The starting design is an antibody Fv, a paired heavy and light variable domain, modelled against a stress-response A/B barrel domain-containing protein from Rhodotorula.

Target sequence: MAPITHVLSFKFKESTSDAEKHLLASSMMALQDQCLLPDSNTKYLTVTGGKNNSPETFHKGFDCTFVVQFDEKDRQYYLDTDPAHQKFKELVGPHVDDIFVFDFTPGVF

Starting design: VH: QVQLVQSGAEVKKPGSSVKVSCKASGYNILDHIINWVRQAPGQGLEWIGQIIPAEDIKNYNAKFQGRVTITVDKSTTTAYMELSSLRSEDTAVYFCAGLGFTRDGGIAEYWGQGTTVTVSS VL: DIQMTQSPSSLSASVGDRVTITCKASQDIYNSLAWYQQKPGKAPKFLIYYEKFKAWGVPDRFSGSGSGTDFTLTISSLQPEDFATYFCQQNYKDTITFGQGTKLEIK

Predicted starting complex, target first:
């Protein structure tokens, strides 16, 4: 029951259209409903996210950020196996220049 | 199941304007990418422009720059396309299309039935 | 402007045939290509997006392939309901253009 917070940020290619950015962000948000555990066919993660709107300049050029939460026991399945996540990676890959990923256990420093 | 319903056929004189409406039943069109496309008799498909209501973004085909306005009324969840300074070559069927996600993770695009606009003197 | 050129302009085939339609872009559009089916008097129907992903409810006999400038729509075993005009569509950057269409007719 150890929760993991998985943080993901994208820097879209200059060539990525406004429609593509919207579609890809929507696809990431939809993983909350599409990612299912193989044995129980039940949802196991939450997704929230958004486009950068900070007035500060420390965003390092990243355009949007997503926060995913799941139990630690489910992390390897999400990363390596979940067919919805694998399809999303295939879809987004051609449209991004850079990705930031950071995982943590809440309250552990 | 999901349908976009467009306003009825119009007959217009050269130099006038036409405003075509597009409304979804059964889902929130404001979550979609909305494109307007026309098809002249016996011809292929021509993109006019798009609106992404969630992002407040509009993109137009340069061919129509200055003559077309695409809008959404959020209170009625209705999209509009207005084309001004009509010419005979604007005679076509005008379609709206909404692109978005289905509940099962698929991508779907729903089209209106089309609105015939005839421009004649 | 990105031009999309389809080949052939028309094609005759029989039920059960394997059919291939091609689309060429005037510049690299990466995978920003979709395919549409249109029957006379009807709105277009969305088939394929990002060159190979099937839209919801599209039969398995439809597949897309290619990248860059050269793209292919394949119907593996033609059915009576597949006789229609097919369009490719690019959505690279903030523009959309369609190919001129390929009319698929019953032989």
């Amino acid at each position: 029951m150890a929760p993991i917070t998985h943080v993901l940020s994208f820097k879209f290619k200059e060539s990525t259209s406004d429609a593509e950015k919207h579609l890809l962000a929507s696809s990431m948000m939809a993983l909350q409903d599409q990612c299912l555990l193989p044995d129980s066919n039940t949802k196991y993660l939450t997704v929230t996210g958004g486009k950068n709107n900070s007035p500060e300049t420390f965003h390092k050029g990243f355009d949007c950020t997503f926060v995913v939460q799941f139990d630690e026991k489910d992390r390897q399945y999400y990363l390596d196996t979940d067919p919805a996540h694998q399809k999303f990676k295939e879809l987004v890959g051609p449209h991004v220049d850079d990705i930031f990923v950071f995982d943590f256990t809440p309250g552990v420093f | 199941q999901v349908q976009l319903v467009q306003s009825g056929a119009e007959v217009k004189k050269p130099g006038s304007s036409v405003k075509v409406s597009c409304k979804a039943s059964g889902y929130n069109i404001l979550d979609h990418i909305i494109n307007w496309v026309r098809q002249a008799p016996g011809q292929g498909l021509e993109w006019i422009g798009q609106i992404i209501p969630a992002e407040d973004i509009k993109n137009y085909n340069a061919k129509f720059q200055g003559r077309v306005t695409i809008t959404v009324d959020k209170s009625t969840t209705t999209a509009y396309m207005e084309l001004s300074s009509l010419r005979s070559e604007d005679t076509a069927v005008y379609f709206c299309a909404g692109l978005g996600f289905t509940r099962d993770g698929g991508i779907a695009e729903y089209w209106g039935q089309g609105t015939t606009v005839t421009v004649s003197s | 402007d990105i031009q999309m050129t389809q080949s052939p302009s028309s094609l005759s085939a029989s039920v059960g045939d394997r059919v291939t339609i091609t689309c060429k872009a005037s510049q690299d559009i990466y995978n920003s290509l979709a395919w549409y089916q249109q029957k006379p008097g009807k709105a277009p129907k969305f088939l394929i997006y990002y060159e190979k992903f099937k839209a919801w409810g599209v039969p398995d006999r439809f597949s897309g392939s290619g990248s860059g400038t050269d793209f292919t729509l394949t119907i593996s075993s033609l059915q009576p309901e597949d006789f229609a005009t097919y369009f490719c569509q690019q959505n690279y950057k903030d523009t959309i253009t369609f190919g001129q269409g390929t009319k698929l007719e019953i032989k």

Binder residues carry H: or L: for the heavy or light chain, target residues have no prefix, and numbering is sequential along each chain. The heavy chain lies along a target helix, with H:Ile33, H:Ile52 and H:Ile57 covering Asp18, Ala19 and His22 between them, and CDR-H3 reaching toward Ala30. The light chain meets the loop at Ser15 and a helical patch around Leu91. All structures and changes in binding here are computed, not measured.

## Design 1: CDR-H3

H:Phe101Leu with H:Gly105Ala improves predicted affinity. The phenylalanine lay across Ser26, Ser27 and Ala30, whereas the smaller leucine rests on Ser26 alone. Alanine adds a methyl group that packs against Gln34, which glycine only grazed. The loop may fit the helix more comfortably, though neither replacement can claim the credit alone. Both are carried forward.

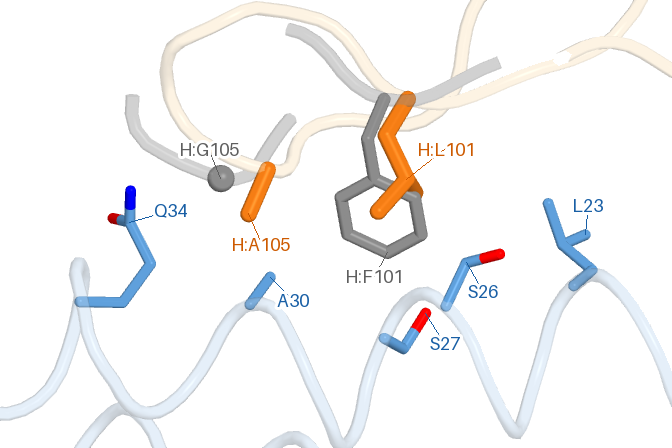
H:Phe101Leu and H:Gly105Ala near Ser26, Ser27, Ala30 and Gln34, with old side chains gray, new ones orange and target residues blue. Each close-up shows one of several predicted models, with close polar atoms joined by dashes; only those that persist from model to model count as bonds in the text.

## Design 2: two acidic positions

Make H:Asp104Glu and L:Asp94Arg in the best design so far, and predicted binding drops sharply. No reliable pose emerges. H:Asp104 hardly met the target, but L:Asp94 packed on Ser17 and hydrogen-bonded to the backbone of Asp18. Arginine looks like a cure for neighbouring negative charges, yet it may be too long for that spot. Neither is kept.

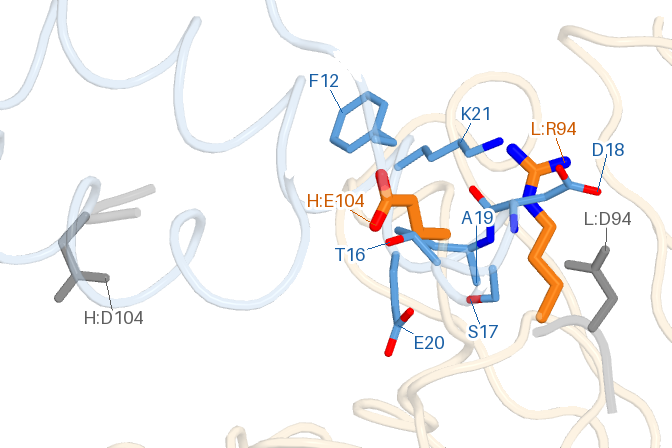
L:Asp94Arg and H:Asp104Glu overlaid on the earlier pose, with target residues Thr16 to Lys21.

## Design 3: CDR-H2 and CDR-L1

The variant with H:Glu55Asp and L:Tyr30Asp is predicted to be affinity-enhancing. The shorter acid at H:55 keeps its hydrogen bond to His22 but gives up packing there and a salt bridge to Lys51. L:Asp30 hydrogen-bonds to Ser15, which tyrosine only brushed. H:Ile33 and H:Leu99 also settle onto Leu23, and these gains apparently outweigh the losses, including contacts with Ala19 and Ser17. Both replacements stay.

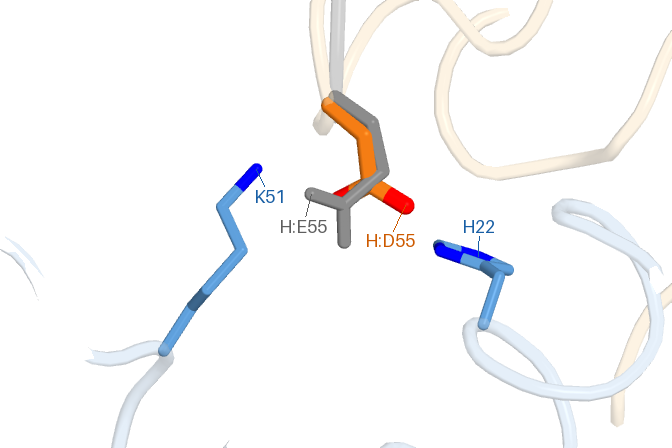
H:Glu55Asp beside His22 and Lys51.

## Design 4: two isoleucines

H:Ile33Phe with H:Ile57Gly greatly weakens predicted affinity, leaving no dependable pose. H:Ile33 sat against Ala19, His22 and Leu23, and H:Ile57 against Asp18. A ring could crowd the first site, while glycine leaves no side chain to fill the second. The isoleucines remain.

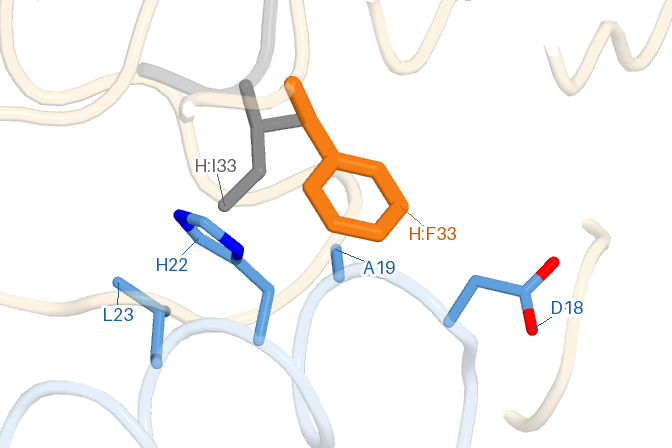
H:Ile33Phe overlaid on the earlier pose, near Asp18, Ala19, His22 and Leu23.

## Design 5: positions 99 and 105 in CDR-H3

With H:Leu99Asp and H:Ala105Gly, predicted binding goes far down. Aspartate still lies against Leu23, but pressing a charge onto a greasy side chain probably costs it favourable contact with water. Glycine loses the packing on Gln34. New contacts elsewhere, including a backbone hydrogen bond from H:Thr102 to Gln34, do not rescue the pair, which is dropped.

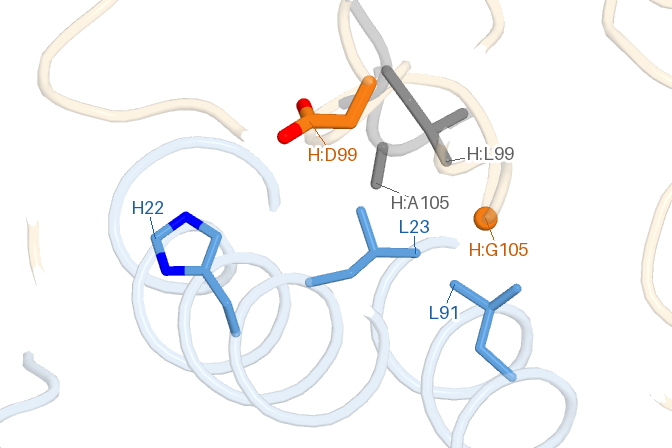
H:Ala105Gly and H:Leu99Asp near His22, Leu23 and Leu91, with the earlier binder laid onto the new pose.

## Design 6: CDR-L2 and CDR-L3

L:Phe53Leu with L:Asn91Lys comes out as affinity-lowering in the prediction. Leucine keeps the ring's contact with Glu90 but loses Leu91, and the lysine, like the asparagine before it, only skims the target. The heavy chain's contacts shift too: H:Leu101 gains Leu23 and Ser27, while H:Ile33 and H:Leu99 leave Leu23 and H:Ala105 leaves Gln34. Neither replacement is adopted.

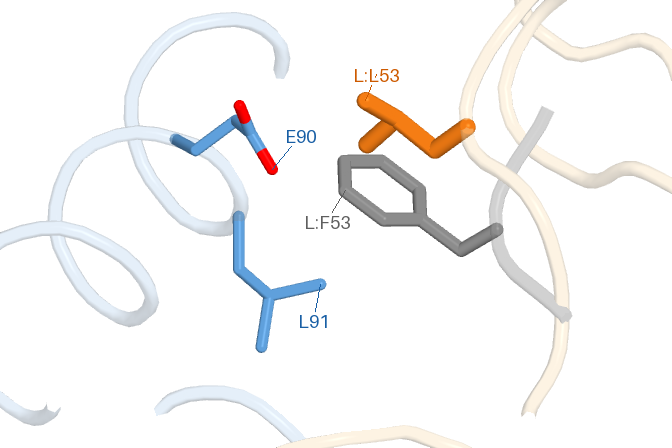
L:Phe53Leu beside Glu90 and Leu91.

## Design 7: CDR-L1 and CDR-L3

L:Ser32Ala with L:Asp94Asn raises predicted affinity. Alanine gives up serine's hydrogen bond to Glu20 and makes no lasting contact. Asparagine keeps the bond to the Asp18 backbone, and now also packs on Asp18 and hydrogen-bonds to its side chain. Trading a repelling acid for a similarly sized hydrogen-bond donor is the likely benefit, although it is not tested alone. Both join the best design so far.

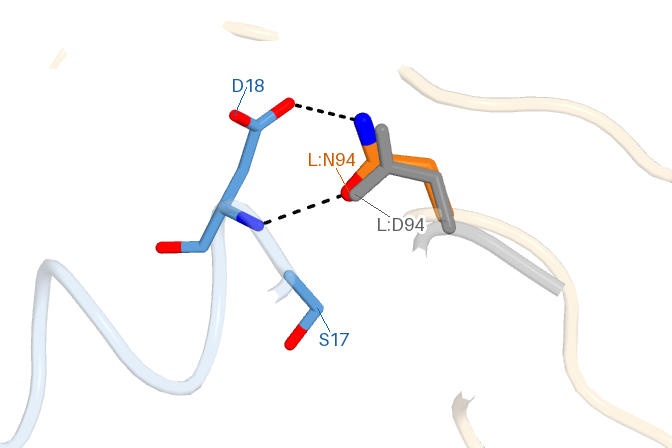
L:Asp94Asn beside Ser17 and Asp18.

## Design 8: positions 104 and 105 in CDR-H3

Introduce H:Asp104Ser and H:Ala105Gly, and predicted binding stays about where it is. Serine grazes Gln34 much as aspartate did, and glycine loosens the packing there. The alanine's methyl group thus seems dispensable, which points to H:Leu99Asp as the main problem in design 5. The best design so far is unchanged.

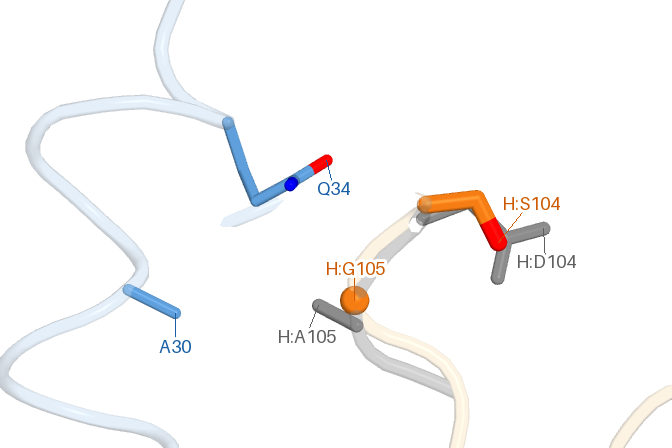
H:Ala105Gly and H:Asp104Ser near Ala30 and Gln34.

## Design 9: CDR-H1 and CDR-L2

The H:Ile33His and L:Tyr50Asn variant is predicted to be strongly affinity-lowering, and its placement on the target is uncertain. Histidine puts a polar ring where isoleucine fitted against Ala19, His22 and Leu23. Asparagine removes the broad aromatic face that covered Pro94 and His95. Either could be responsible, and both are discarded.

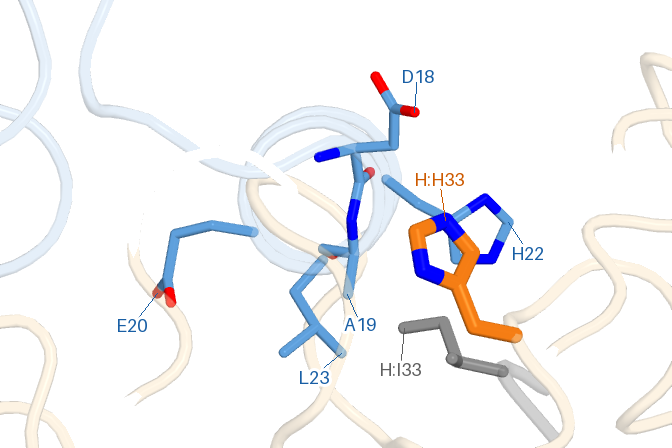
L:Tyr50Asn's partner replacement, H:Ile33His, overlaid on the earlier pose near Ala19, His22 and Leu23.

## Design 10: CDR-H3 and CDR-L2

H:Asp104Ser with L:Phe53His leaves predicted affinity essentially as is. Position H:104 again stays at the fringe of Gln34. Histidine loses phenylalanine's packing on Glu90 and only brushes Leu91, so that packing does not appear essential. The pair is not carried forward.

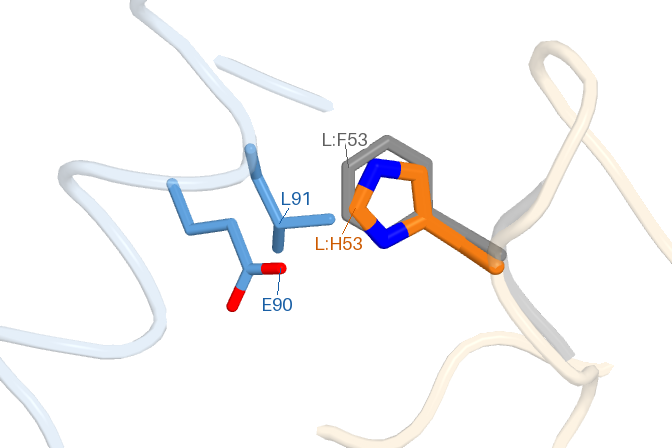
L:Phe53His beside Glu90 and Leu91.

## Design 11: CDR-H2 and CDR-L2

If you make H:Asp55Val and L:Phe53Leu, predicted binding goes down. Valine's side chain cannot hydrogen-bond to His22, and the backbone bond from H:Asp31 to His22 also disappears. As in design 6, L:Leu53 misses Leu91, and H:Ile33 and H:Leu99 come off Leu23. Since histidine is tolerated at L:53, these wider losses may matter more than the local one. Both replacements are set aside.

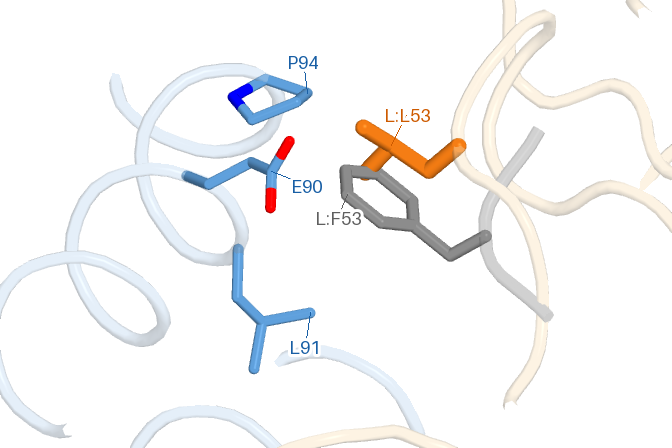
L:Phe53Leu near Glu90, Leu91 and Pro94.

## Design 12: two leucines

H:Leu99Met with H:Leu101Gln is computed to be affinity-lowering. Methionine scarcely meets Leu23, where leucine packed. Glutamine trades Ser26 for packing on Ser27 and hydrogen bonds to Ser27 and Gln34. Such bonds compete with water and may not repay the lost hydrophobic contact. The leucines stay.

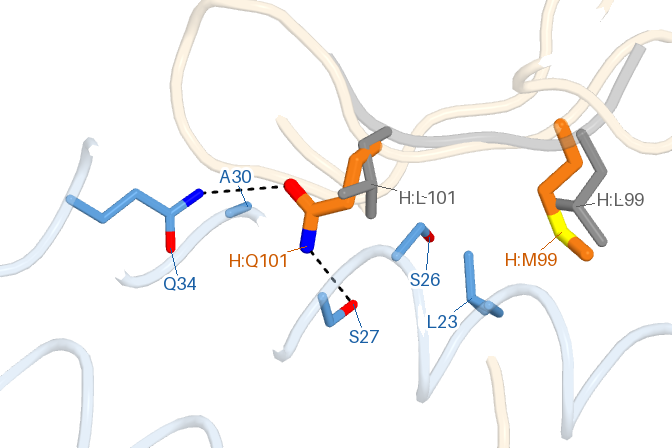
H:Leu101Gln and H:Leu99Met near Leu23, Ser26, Ser27 and Gln34.

## Design 13: two asparagines

H:Asn59Leu with L:Asn94His severely weakens predicted affinity, and no trustworthy pose is found. Both asparagines hydrogen-bonded to Asp18. Leucine cannot do so, and histidine is bulkier and presents its donors differently, so the acid may be left without well-placed partners. The pair is rejected.

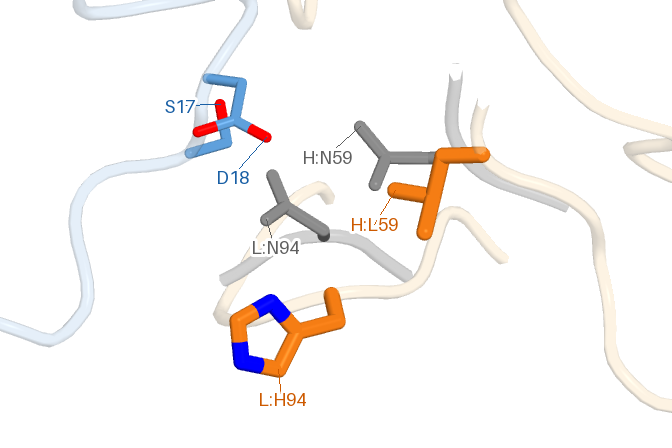
L:Asn94His and H:Asn59Leu overlaid on the earlier pose, near Ser17 and Asp18.

## Design 14: leucine and isoleucine in CDR-H3

Swap in H:Leu99Ile and H:Ile107Leu, and predicted binding falls. Isoleucine branches closer to the backbone and loses most of the contact with Leu23. H:Leu107 picks up packing on Leu23, but H:Ala105 comes off Gln34. Shape, as well as greasiness, seems to count here. Neither is retained.

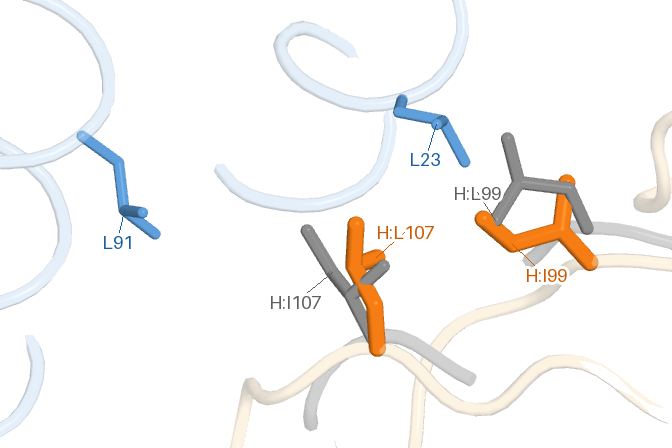
H:Ile107Leu and H:Leu99Ile near Leu23 and Leu91.

## Design 15: CDR-L3

The variant with L:Tyr92Gln and L:Asn94Lys is predicted to lower affinity by a wide margin. Glutamine still packs on Ser15, though L:Asp30 loses its hydrogen bond there. Lysine forms a salt bridge with Asp18 but gives up asparagine's packing and backbone bond. As design 2 suggested, opposite charge may be a poor substitute for a close fit. Both are dropped.

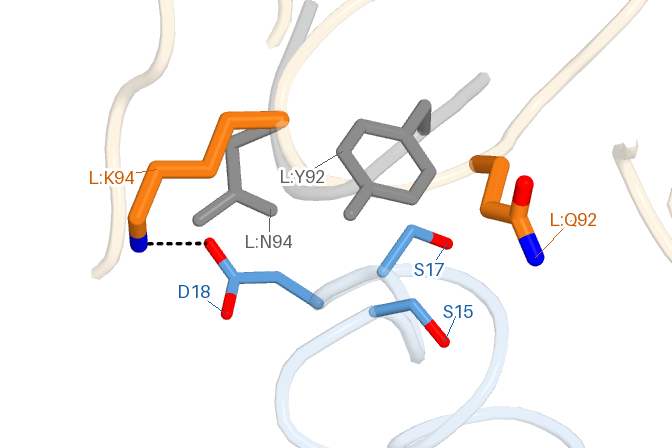
L:Asn94Lys and L:Tyr92Gln near Ser15, Ser17 and Asp18.

## Design 16: CDR-H2 and CDR-H3

H:Asp55Tyr with H:Gly100Pro cuts predicted affinity heavily, with no credible pose. Tyrosine is far larger than the aspartate that bonded to His22. H:Gly100 only grazed Leu23, but proline restricts the backbone and could displace the neighbouring leucines. Neither is kept.

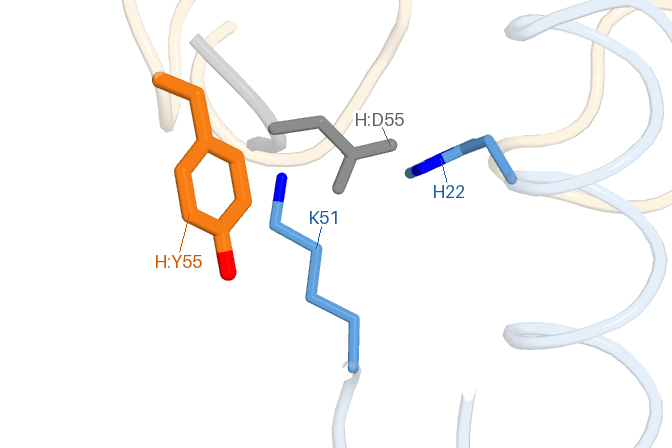
H:Asp55Tyr overlaid on the earlier pose, near His22 and Lys51.

## What this target wants

The best design overall is design 7, which combines H:Glu55Asp, H:Phe101Leu, H:Gly105Ala, L:Tyr30Asp, L:Ser32Ala and L:Asp94Asn. It is predicted to bind far better than the start, with a confidently modelled interface.

Final design: VH: QVQLVQSGAEVKKPGSSVKVSCKASGYNILDHIINWVRQAPGQGLEWIGQIIPADDIKNYNAKFQGRVTITVDKSTTTAYMELSSLRSEDTAVYFCAGLGLTRDAGIAEYWGQGTTVTVSS VL: DIQMTQSPSSLSASVGDRVTITCKASQDIDNALAWYQQKPGKAPKFLIYYEKFKAWGVPDRFSGSGSGTDFTLTISSLQPEDFATYFCQQNYKNTITFGQGTKLEIK

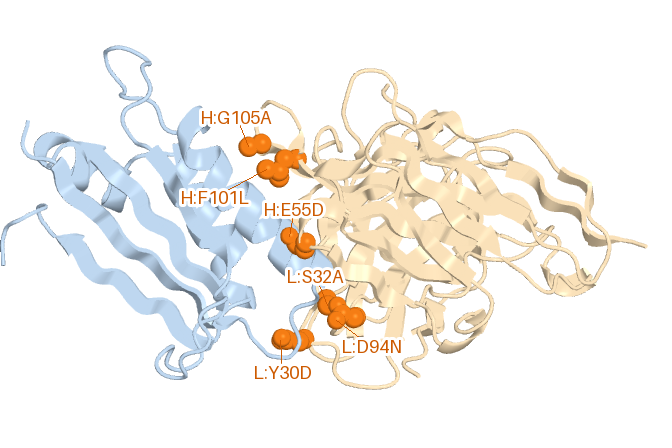
The whole final complex, with the target pale blue, the binder pale orange and side chains that differ from the start as orange spheres.

The predictions favor short polar partners for the helix's polar residues: asparagines at H:59 and L:94 for Asp18, and aspartate at H:55 for His22. Beside them they favor fitted aliphatic side chains, with isoleucines at H:33, H:52 and H:57, leucine at H:99 against Leu23, and leucine at H:101 against Ser26.

In the light chain, the favored design has aspartate at L:30 meeting Lys13 and Ser15, L:Tyr92 on Ser15, and L:Lys93 pairing with Glu14. The rings of L:Tyr49, L:Tyr50 and L:Phe53 cover the patch from Glu90 to His95. There is some freedom at H:104 and H:105, and for histidine at L:53.

Because replacements come in pairs, individual blame remains an inference. Still, the predictions argue against rings at H:33, long or bulky residues at L:94, valine or tyrosine at H:55, leucine at L:53, and disturbing H:Leu99, above all by placing a charge against Leu23.